Target, an integrative and conjugative element protein from Lactobacillales (possibly a single domain): MRLASESRQILDKLKDDVYNKLGYEVSYSSIVSQAVREYVPKKERIDWIKLKETAIPFSSLKQSNNWEYQTSLMLEEDVLILLSELQNFFLDVFQAKRIHRAFCVRLCLKAQFLLSNNDS

Starting design, an 80-residue minibinder: SNEEEAELERLEKELANLIREEAAKLKKEGGLSPMQIIQKLFDKAEEFIDKVKSPKFRKKLTEEADFVVDEVFEKLDRLQ

Folding the sequences together gives this model.
């Protein structure tokens, strides 16, 4: 699957954060998978509307040219199942007839970026 | 084959153009939230994809629609 600009910017930041803390590089697919596995089980406890509407300051996100080739991500079947569950859950949350997978990934990445510093 | 890949690429470009043109139209008309706009974009995309008989092509076109619609969705959200 291909990801739009905000998701790509968050992924680059999270990848840099792991490298700065731990000294090794993680794949974009690993970061997506971790965020999905972390936040889909918590879906009923997250205010997804507020999360969607919360702006991420672009000045704090590192802009990277690594996405010049429009990388396509491959996700494991368990992650795809979790994303399907979130898509169905979001139909009610957003009062929508259809929720696309890339949107679910984007909100899981926003959750990882904005909420991971919360100990609650 | 190369002919199959070329046909898929043509369909992907046509679908992307359809989505982007519809988005521009709905934005110009006004009166819809970003979420309402993307629902109509998916409706338009489904009409296009339903005419394609190959299940393999329909799967690929659905993935392309998801990407193009999410690109549009991000831009619409930034304008609010």
């Amino acid at each position: 699957m291909r990801l739009a600009s905000e998701s790509r910017q968050i992924l680059d930041k999270l990848k840099d954060d792991v490298y700065n803390k731990l000294g090794y590089e993680v794949s974009y697919s690993s970061i997506v998978s971790q965020a999905v596995r972390e936040y889909v089980p918590k879906k009923e406890r997250i205010d997804w509307i507020k999360l969607k509407e919360t702006a991420i300051p672009f000045s704090s996100l590192k802009q990277s040219n690594n996405w010049e080739y429009q990388t396509s991500l491959m996700l494991e079947e368990d992650v795809l199942i979790l994303l399907s569950e979130l898509q169905n859950f979001f139909l009610d949350v957003f009062q929508a007839k259809r929720i696309h997978r890339a949107f679910c990934v984007r909100l899981c990445l926003k959750a990882q970026f904005l909420l991971s510093n919360n100990d609650s | 084959s190369n002919e199959e890949e070329a046909e898929l690429e043509r369909l992907e470009k046509e679908l992307a153009n359809l989505i982007r043109e519809e988005a521009a139209k709905l934005k110009k008309e006004g009166g819809l939230s970003p979420m309402q706009i993307i629902q109509k974009l998916f409706d338009k995309a489904e009409e296009f994809i339903d005419k394609v008989k190959s299940p393999k092509f329909r799967k690929k076109l659905t993935e392309e629609a998801d990407f193009v619609v999410d690109e549009v969705f991000e831009k619409l959200d930034r304008l609010q």

The site combines the target's N-terminal residues with K52 and the stretch from F94 to R106. It is rich in positive charge (R2, K52, K97, R98, R106), with nonpolar surface at L3, F94, I99 and F103. The binder faces it with helices 2 and 3. Nothing here is measured in the lab: both the structures and the effects on binding are computed. Each mutant is made from, and compared with, the parent sequence, meaning the best design up to that point.

## Mutant 1

E to K at position 64 plus D to L at position 70 has a strongly negative predicted effect. In the parent sequence, binder E64 pairs with target R2, while binder D70 pairs with target R106 and hydrogen-bonds to H100. Lysine reverses one charge and leucine removes the other. The model cannot place the mutant reliably, and either mutation could be responsible.

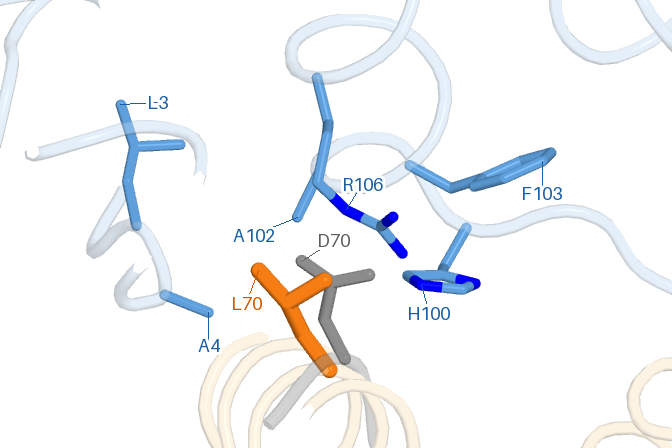
D to L at position 70, overlaid on the parent pose near target H100 and R106, with the old side chain gray, the new one orange and target residues blue. The close-ups each come from a single predicted structure, whose polar contacts are dashed; a bond that most other predictions lack is treated as absent in the text.

## Mutant 2

With D to Y at position 43, the design is expected to be a weaker binder. The aspartate forms a salt bridge with target K97, whereas tyrosine finds no lasting partner. Binder Q39 also loses its hold on target A96, K97 and R98. These losses apparently outweigh new hydrogen bonds from binder D66 to the target backbone.

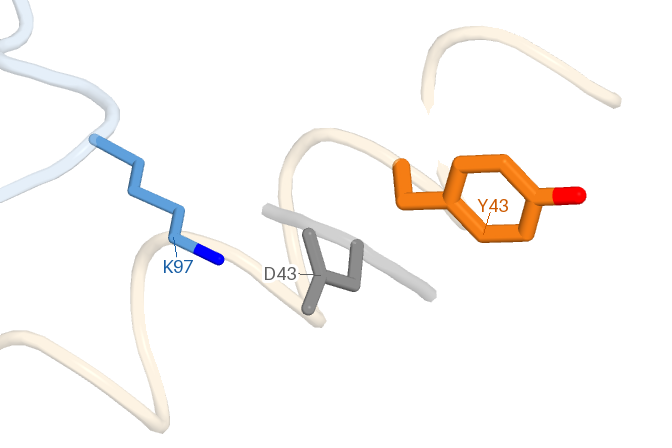
D to Y at position 43, beside target K97.

## Mutant 3

Q to E at position 39 makes the design more likely to bind, by the model. Glutamine touches target A96 and hydrogen-bonds to the backbone of K97 and R98; glutamate rests against K97. Binder D43 loses its bridge to that lysine, while binder D66 gains hydrogen bonds to the backbone of target R101 and A102. The contacts alone do not explain the gain, but extra negative charge plausibly suits this basic loop. This becomes the parent sequence.

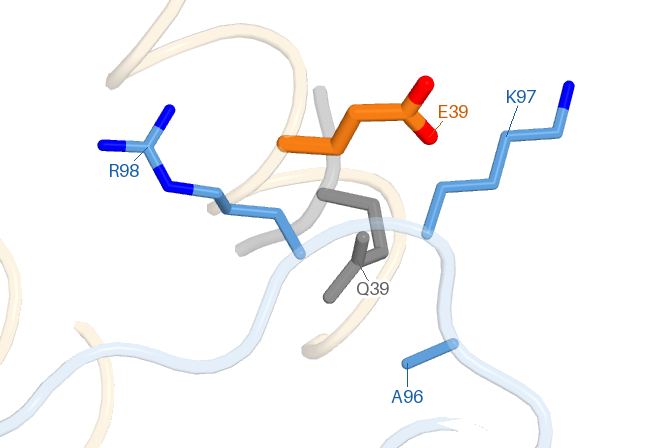
Q to E at position 39, with target A96, K97 and R98.

## Mutant 4

The predicted effect of F to Q at position 42 is negative. The phenylalanine lies against target R98 and H100. Glutamine keeps the R98 contact and adds a backbone hydrogen bond, but no longer reaches H100, which also loses contact with binder D66. New polar contacts nearby seem a poor trade for the aromatic ring.

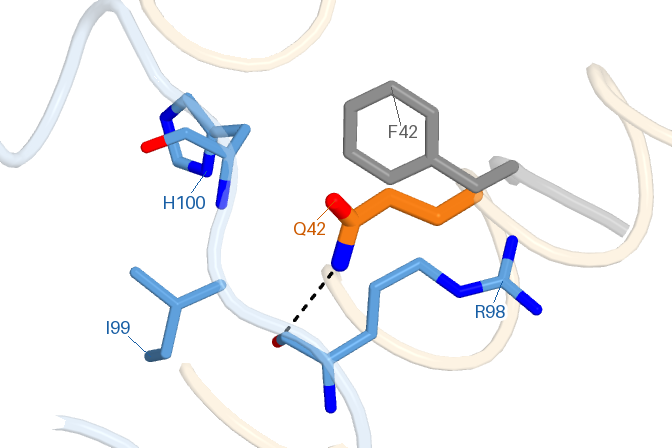
F to Q at position 42, with target R98, I99 and H100.

## Mutant 5

Combining F to R at position 67 with D to Q at position 70 leaves the design far less likely to bind, by the model. Binder F67 normally covers target R2 and L3, where arginine could be repelled, and a neutral residue 70 cannot form the salt bridge to target R106. No dependable complex emerges, so both explanations are inferences.

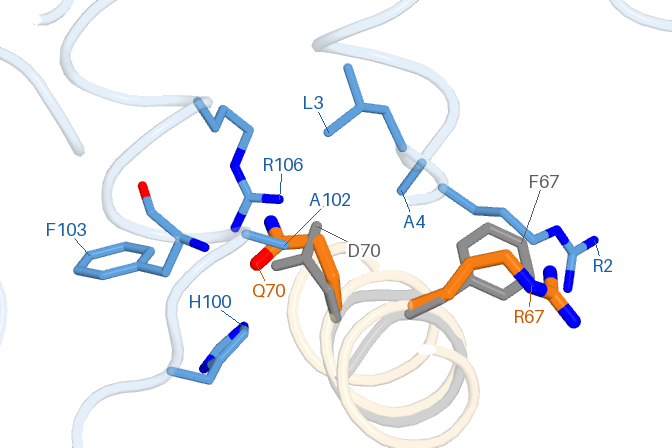
F to R at position 67 and D to Q at position 70, overlaid on the parent pose near target R2, L3, H100 and R106.

## Mutant 6

M to Y at position 35 with D to L at position 66 is expected to give a much weaker binder. Binder M35 nestles among target F94, A96, I99 and F103, where a rigid ring may fit badly. Leucine also lacks the oxygens that binder D66 offers the backbone of target R101 and A102. The mutant's placement is uncertain.

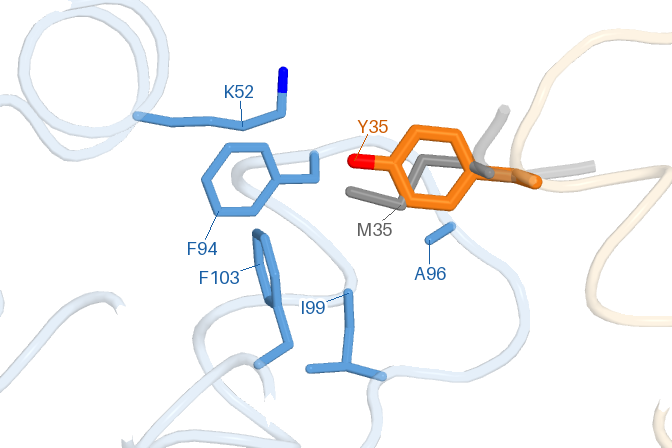
M to Y at position 35, among target F94, A96, I99 and F103.

## Mutant 7

E to D at position 64 with D to E at position 70 has a positive predicted effect. Both acids keep their salt bridges, to target R2 and R106 respectively. The longer E70 retains the hydrogen bond to target H100 and also touches F103, while binder D77 gains a bridge to target R106. The extra reach may help, though this mutant does not separate the two mutations. Both are carried forward.

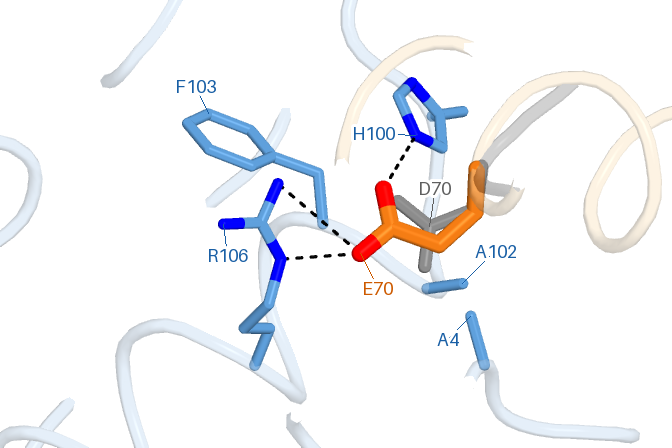
D to E at position 70, with target H100, A102, F103 and R106.

## Mutant 8

For M to F at position 35 plus D to L at position 66, the predicted effect is strongly negative. As in mutant 6, no convincing complex forms, so a ring without tyrosine's hydroxyl is no rescue. The shared leucine, unable to hydrogen-bond to target R101 and A102 through its side chain, could explain both results, but so could an aromatic residue 35.

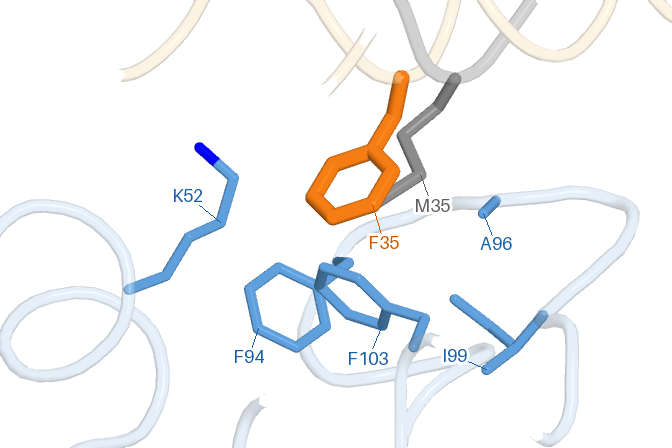
M to F at position 35, among target F94, A96, I99 and F103.

## Mutant 9

E to P at position 46 and F to K at position 67 make binding far less likely, by the model. Proline removes a salt bridge to target R98 and may distort helix 2. Lysine puts a positive charge where the ring meets target R2 and L3. Either might explain why the binder has no clear placement.

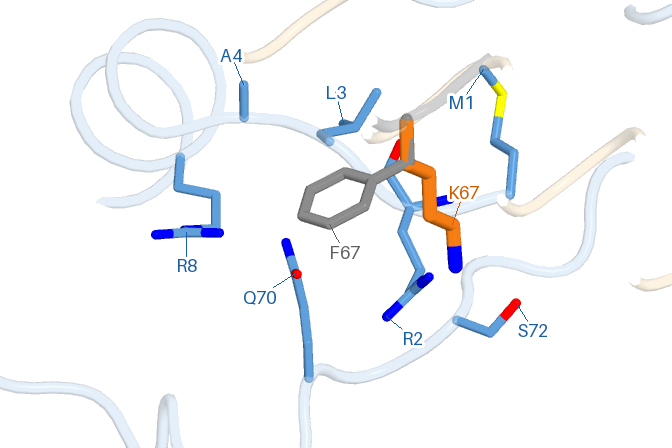
F to K at position 67, overlaid on the parent pose near target R2, L3 and R8.

## Mutant 10

With E to D at position 70 and D to L at position 77, a much weaker binder is expected. Binder D77 bridges target K52 and R106, which leucine cannot do, and the acid at position 70 gets shorter. Disturbing both partners of R106 may be the problem, although the modelled complex is too uncertain to show it.

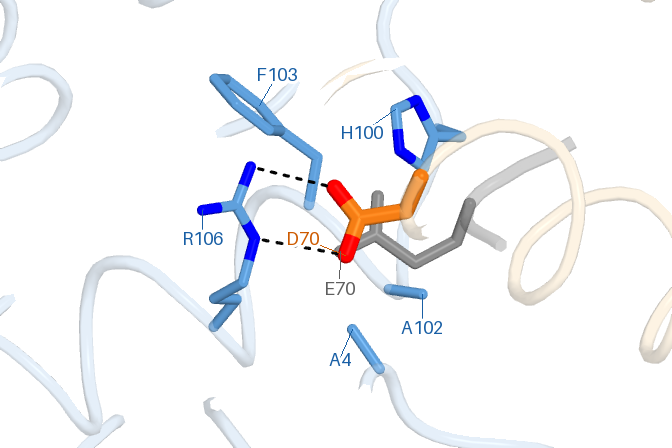
E to D at position 70, near target H100 and R106.

## Mutant 11

F to Y at position 42 alongside E to D at position 70 has a large negative predicted effect. Both original side chains contact target H100, so an added hydroxyl on one and a shorter reach on the other could upset the fit around it. There is no trustworthy structure to check this against.

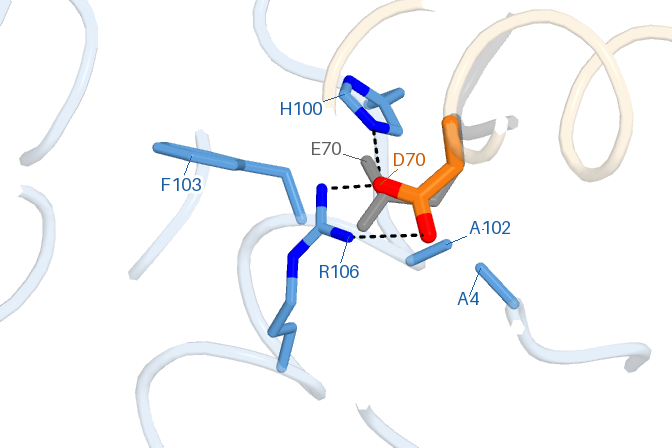
E to D at position 70, with target H100, A102 and F103.

## Mutant 12

F to Q at position 42 plus E to V at position 70 is far less likely to bind, by the model, which settles on no binding mode. Glutamine alone has a milder predicted cost in mutant 4, on an earlier parent. Valine probably adds to it by giving up the hydrogen bond to target H100 and the bridge to R106.

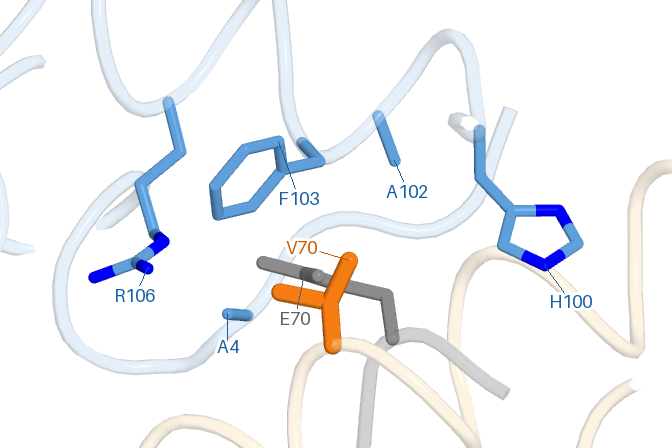
E to V at position 70, near target H100 and R106.

## Mutant 13

E to F at position 39 with F to M at position 67 is expected to bind much more weakly. The first removes an acid beside target K97 and R98, and the second takes the flat ring off target R2 and L3. Both losses are plausible causes, but the new contacts cannot be assigned.

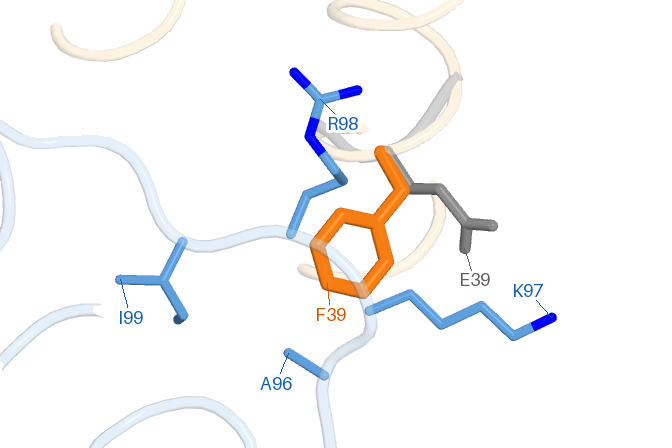
E to F at position 39, overlaid on the parent pose near target K97 and R98.

## Mutant 14

I to V at position 38 with D to N at position 43 is expected to give a stronger binder. Isoleucine only grazes target R98 and H100, while the smaller valine sits against H100. Binder D43, paired with target R98 in this parent, becomes an asparagine with no persistent contact, and binder E70 loses touch with target F103. A closer fit at H100 may outweigh these losses, but neither mutation is tested alone. Both join the parent sequence.

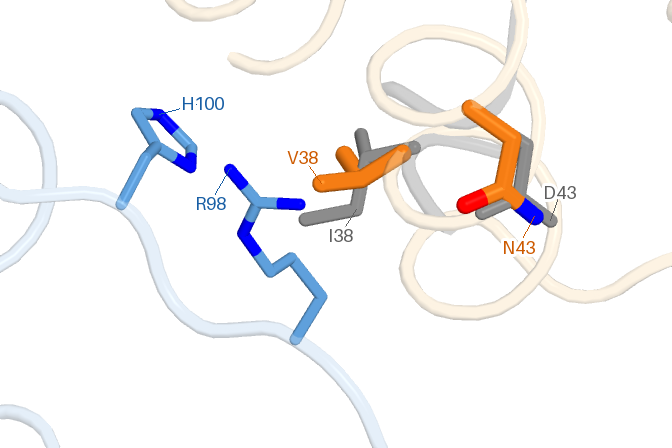
I to V at position 38 and D to N at position 43, with target R98 and H100.

## Mutant 15

E to D at position 70, by itself, has a negative predicted effect. Aspartate keeps the contacts with target H100, A102 and R106, and even adds F103. However, binder D77 loses its bridge to R106. Target R2 loses binder F67 and sits near the like-charged binder R20, though it gains a bridge to binder E71. The shorter acid may therefore shift the surrounding interface unfavorably. The larger drops in mutants 10 and 11 suggest that their other mutations also matter, although the parent differs.

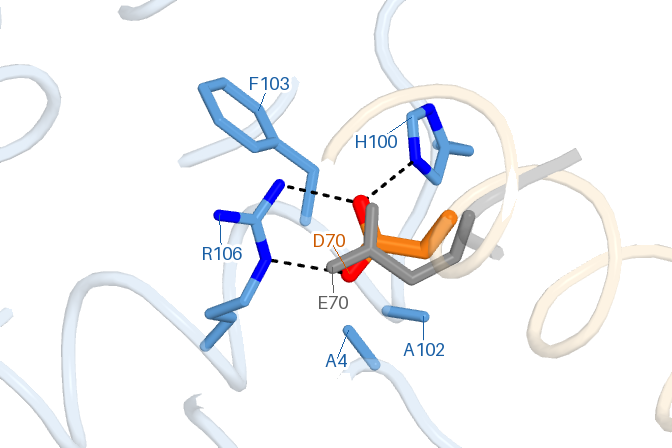
E to D at position 70, with target H100, A102, F103 and R106.

## Mutant 16

After M to Q at position 35 and V to M at position 69, the model finds binding far less likely. Glutamine brings a polar amide to the patch around target F94, I99 and F103, and methionine may crowd target H100, which valine only brushes. With no reliable complex, the cause stays open.

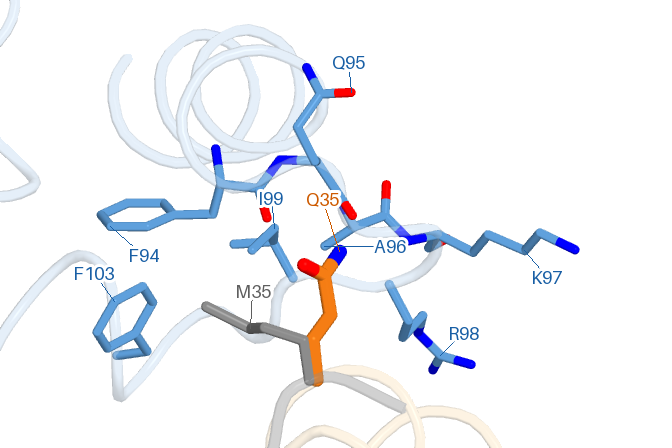
M to Q at position 35, overlaid on the parent pose near target F94, I99 and F103.

## Mutant 17

The predicted effect of D to A at position 64 plus E to T at position 70 is strongly negative, and the binding mode is unresolved. Binder D64 has only a marginal contact with target R2 in this parent. Suspicion thus falls more on threonine, which lacks the length and charge that glutamate brings to target H100 and R106.

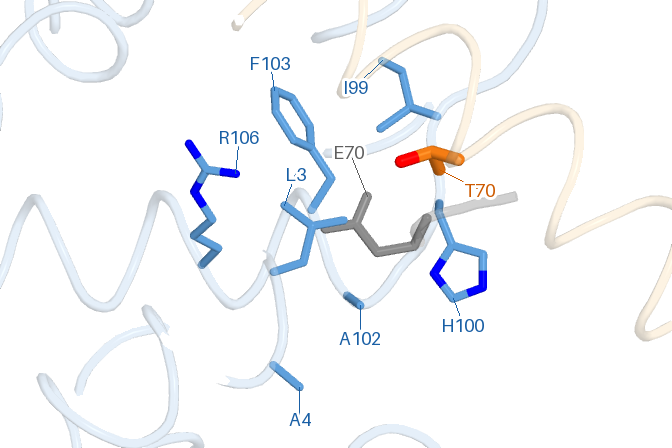
E to T at position 70, near target H100, A102 and R106.

## Mutant 18

E to Q at position 39 with F to Y at position 67 is expected to be a much weaker binder. Glutamine undoes the mutation from mutant 3 beside target K97, and tyrosine adds a hydroxyl that may not fit near target R2 and L3. The complex is poorly defined, and the share of each mutation is unknown.

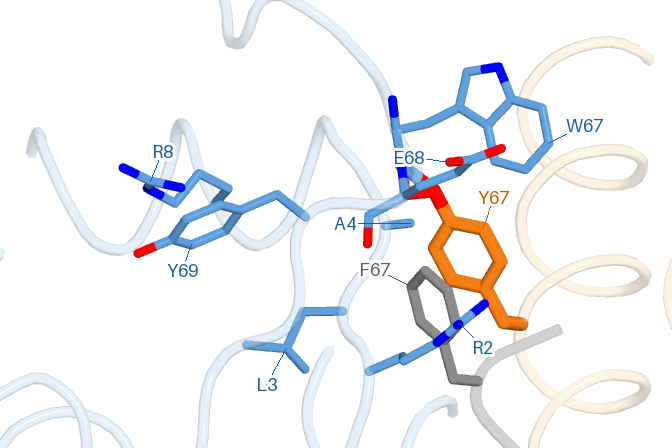
F to Y at position 67, near target R2, L3 and A4.

## What the target wants

The best design is mutant 14, which is far more likely to bind than the start, by the model, and has a confidently predicted interface. It differs from the start by V38, E39, N43, D64 and E70.

Its sequence: SNEEEAELERLEKELANLIREEAAKLKKEGGLSPMQIVEKLFNKAEEFIDKVKSPKFRKKLTEDADFVVEEVFEKLDRLQ

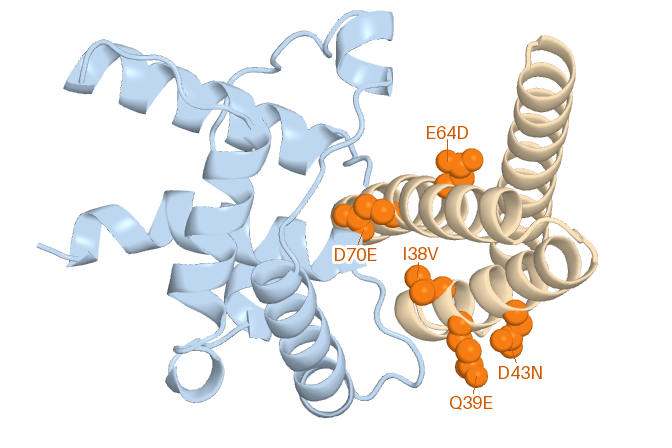
The whole final complex, with the target pale blue, the binder pale orange and side chains that differ from the start as orange spheres.

The predictions favor well-placed acids against this basic site. On helix 3, binder E70 engages target H100 and R106, with glutamate preferred over aspartate. Binder D66 and E74 hydrogen-bond to the target backbone, and binder D77 bridges target K52 and R106. On helix 2, binder E39 lies against target K97, and binder E46 pairs with target R98. Not every salt bridge is needed, as binder N43 shows.

They also favor closely fitted nonpolar side chains: a flexible methionine at position 35 against target F94, I99 and F103, phenylalanine at 67 over target R2 and L3, and binder V38, F42 and F73 around target H100.

Single mutations argue against glutamine at binder position 42, tyrosine at 43 and aspartate at 70. With less certainty, because they come in pairs, the other predictions argue against removing the acid at 66, 70 or 77, putting positive charge next to target R2, or replacing binder M35 or F67.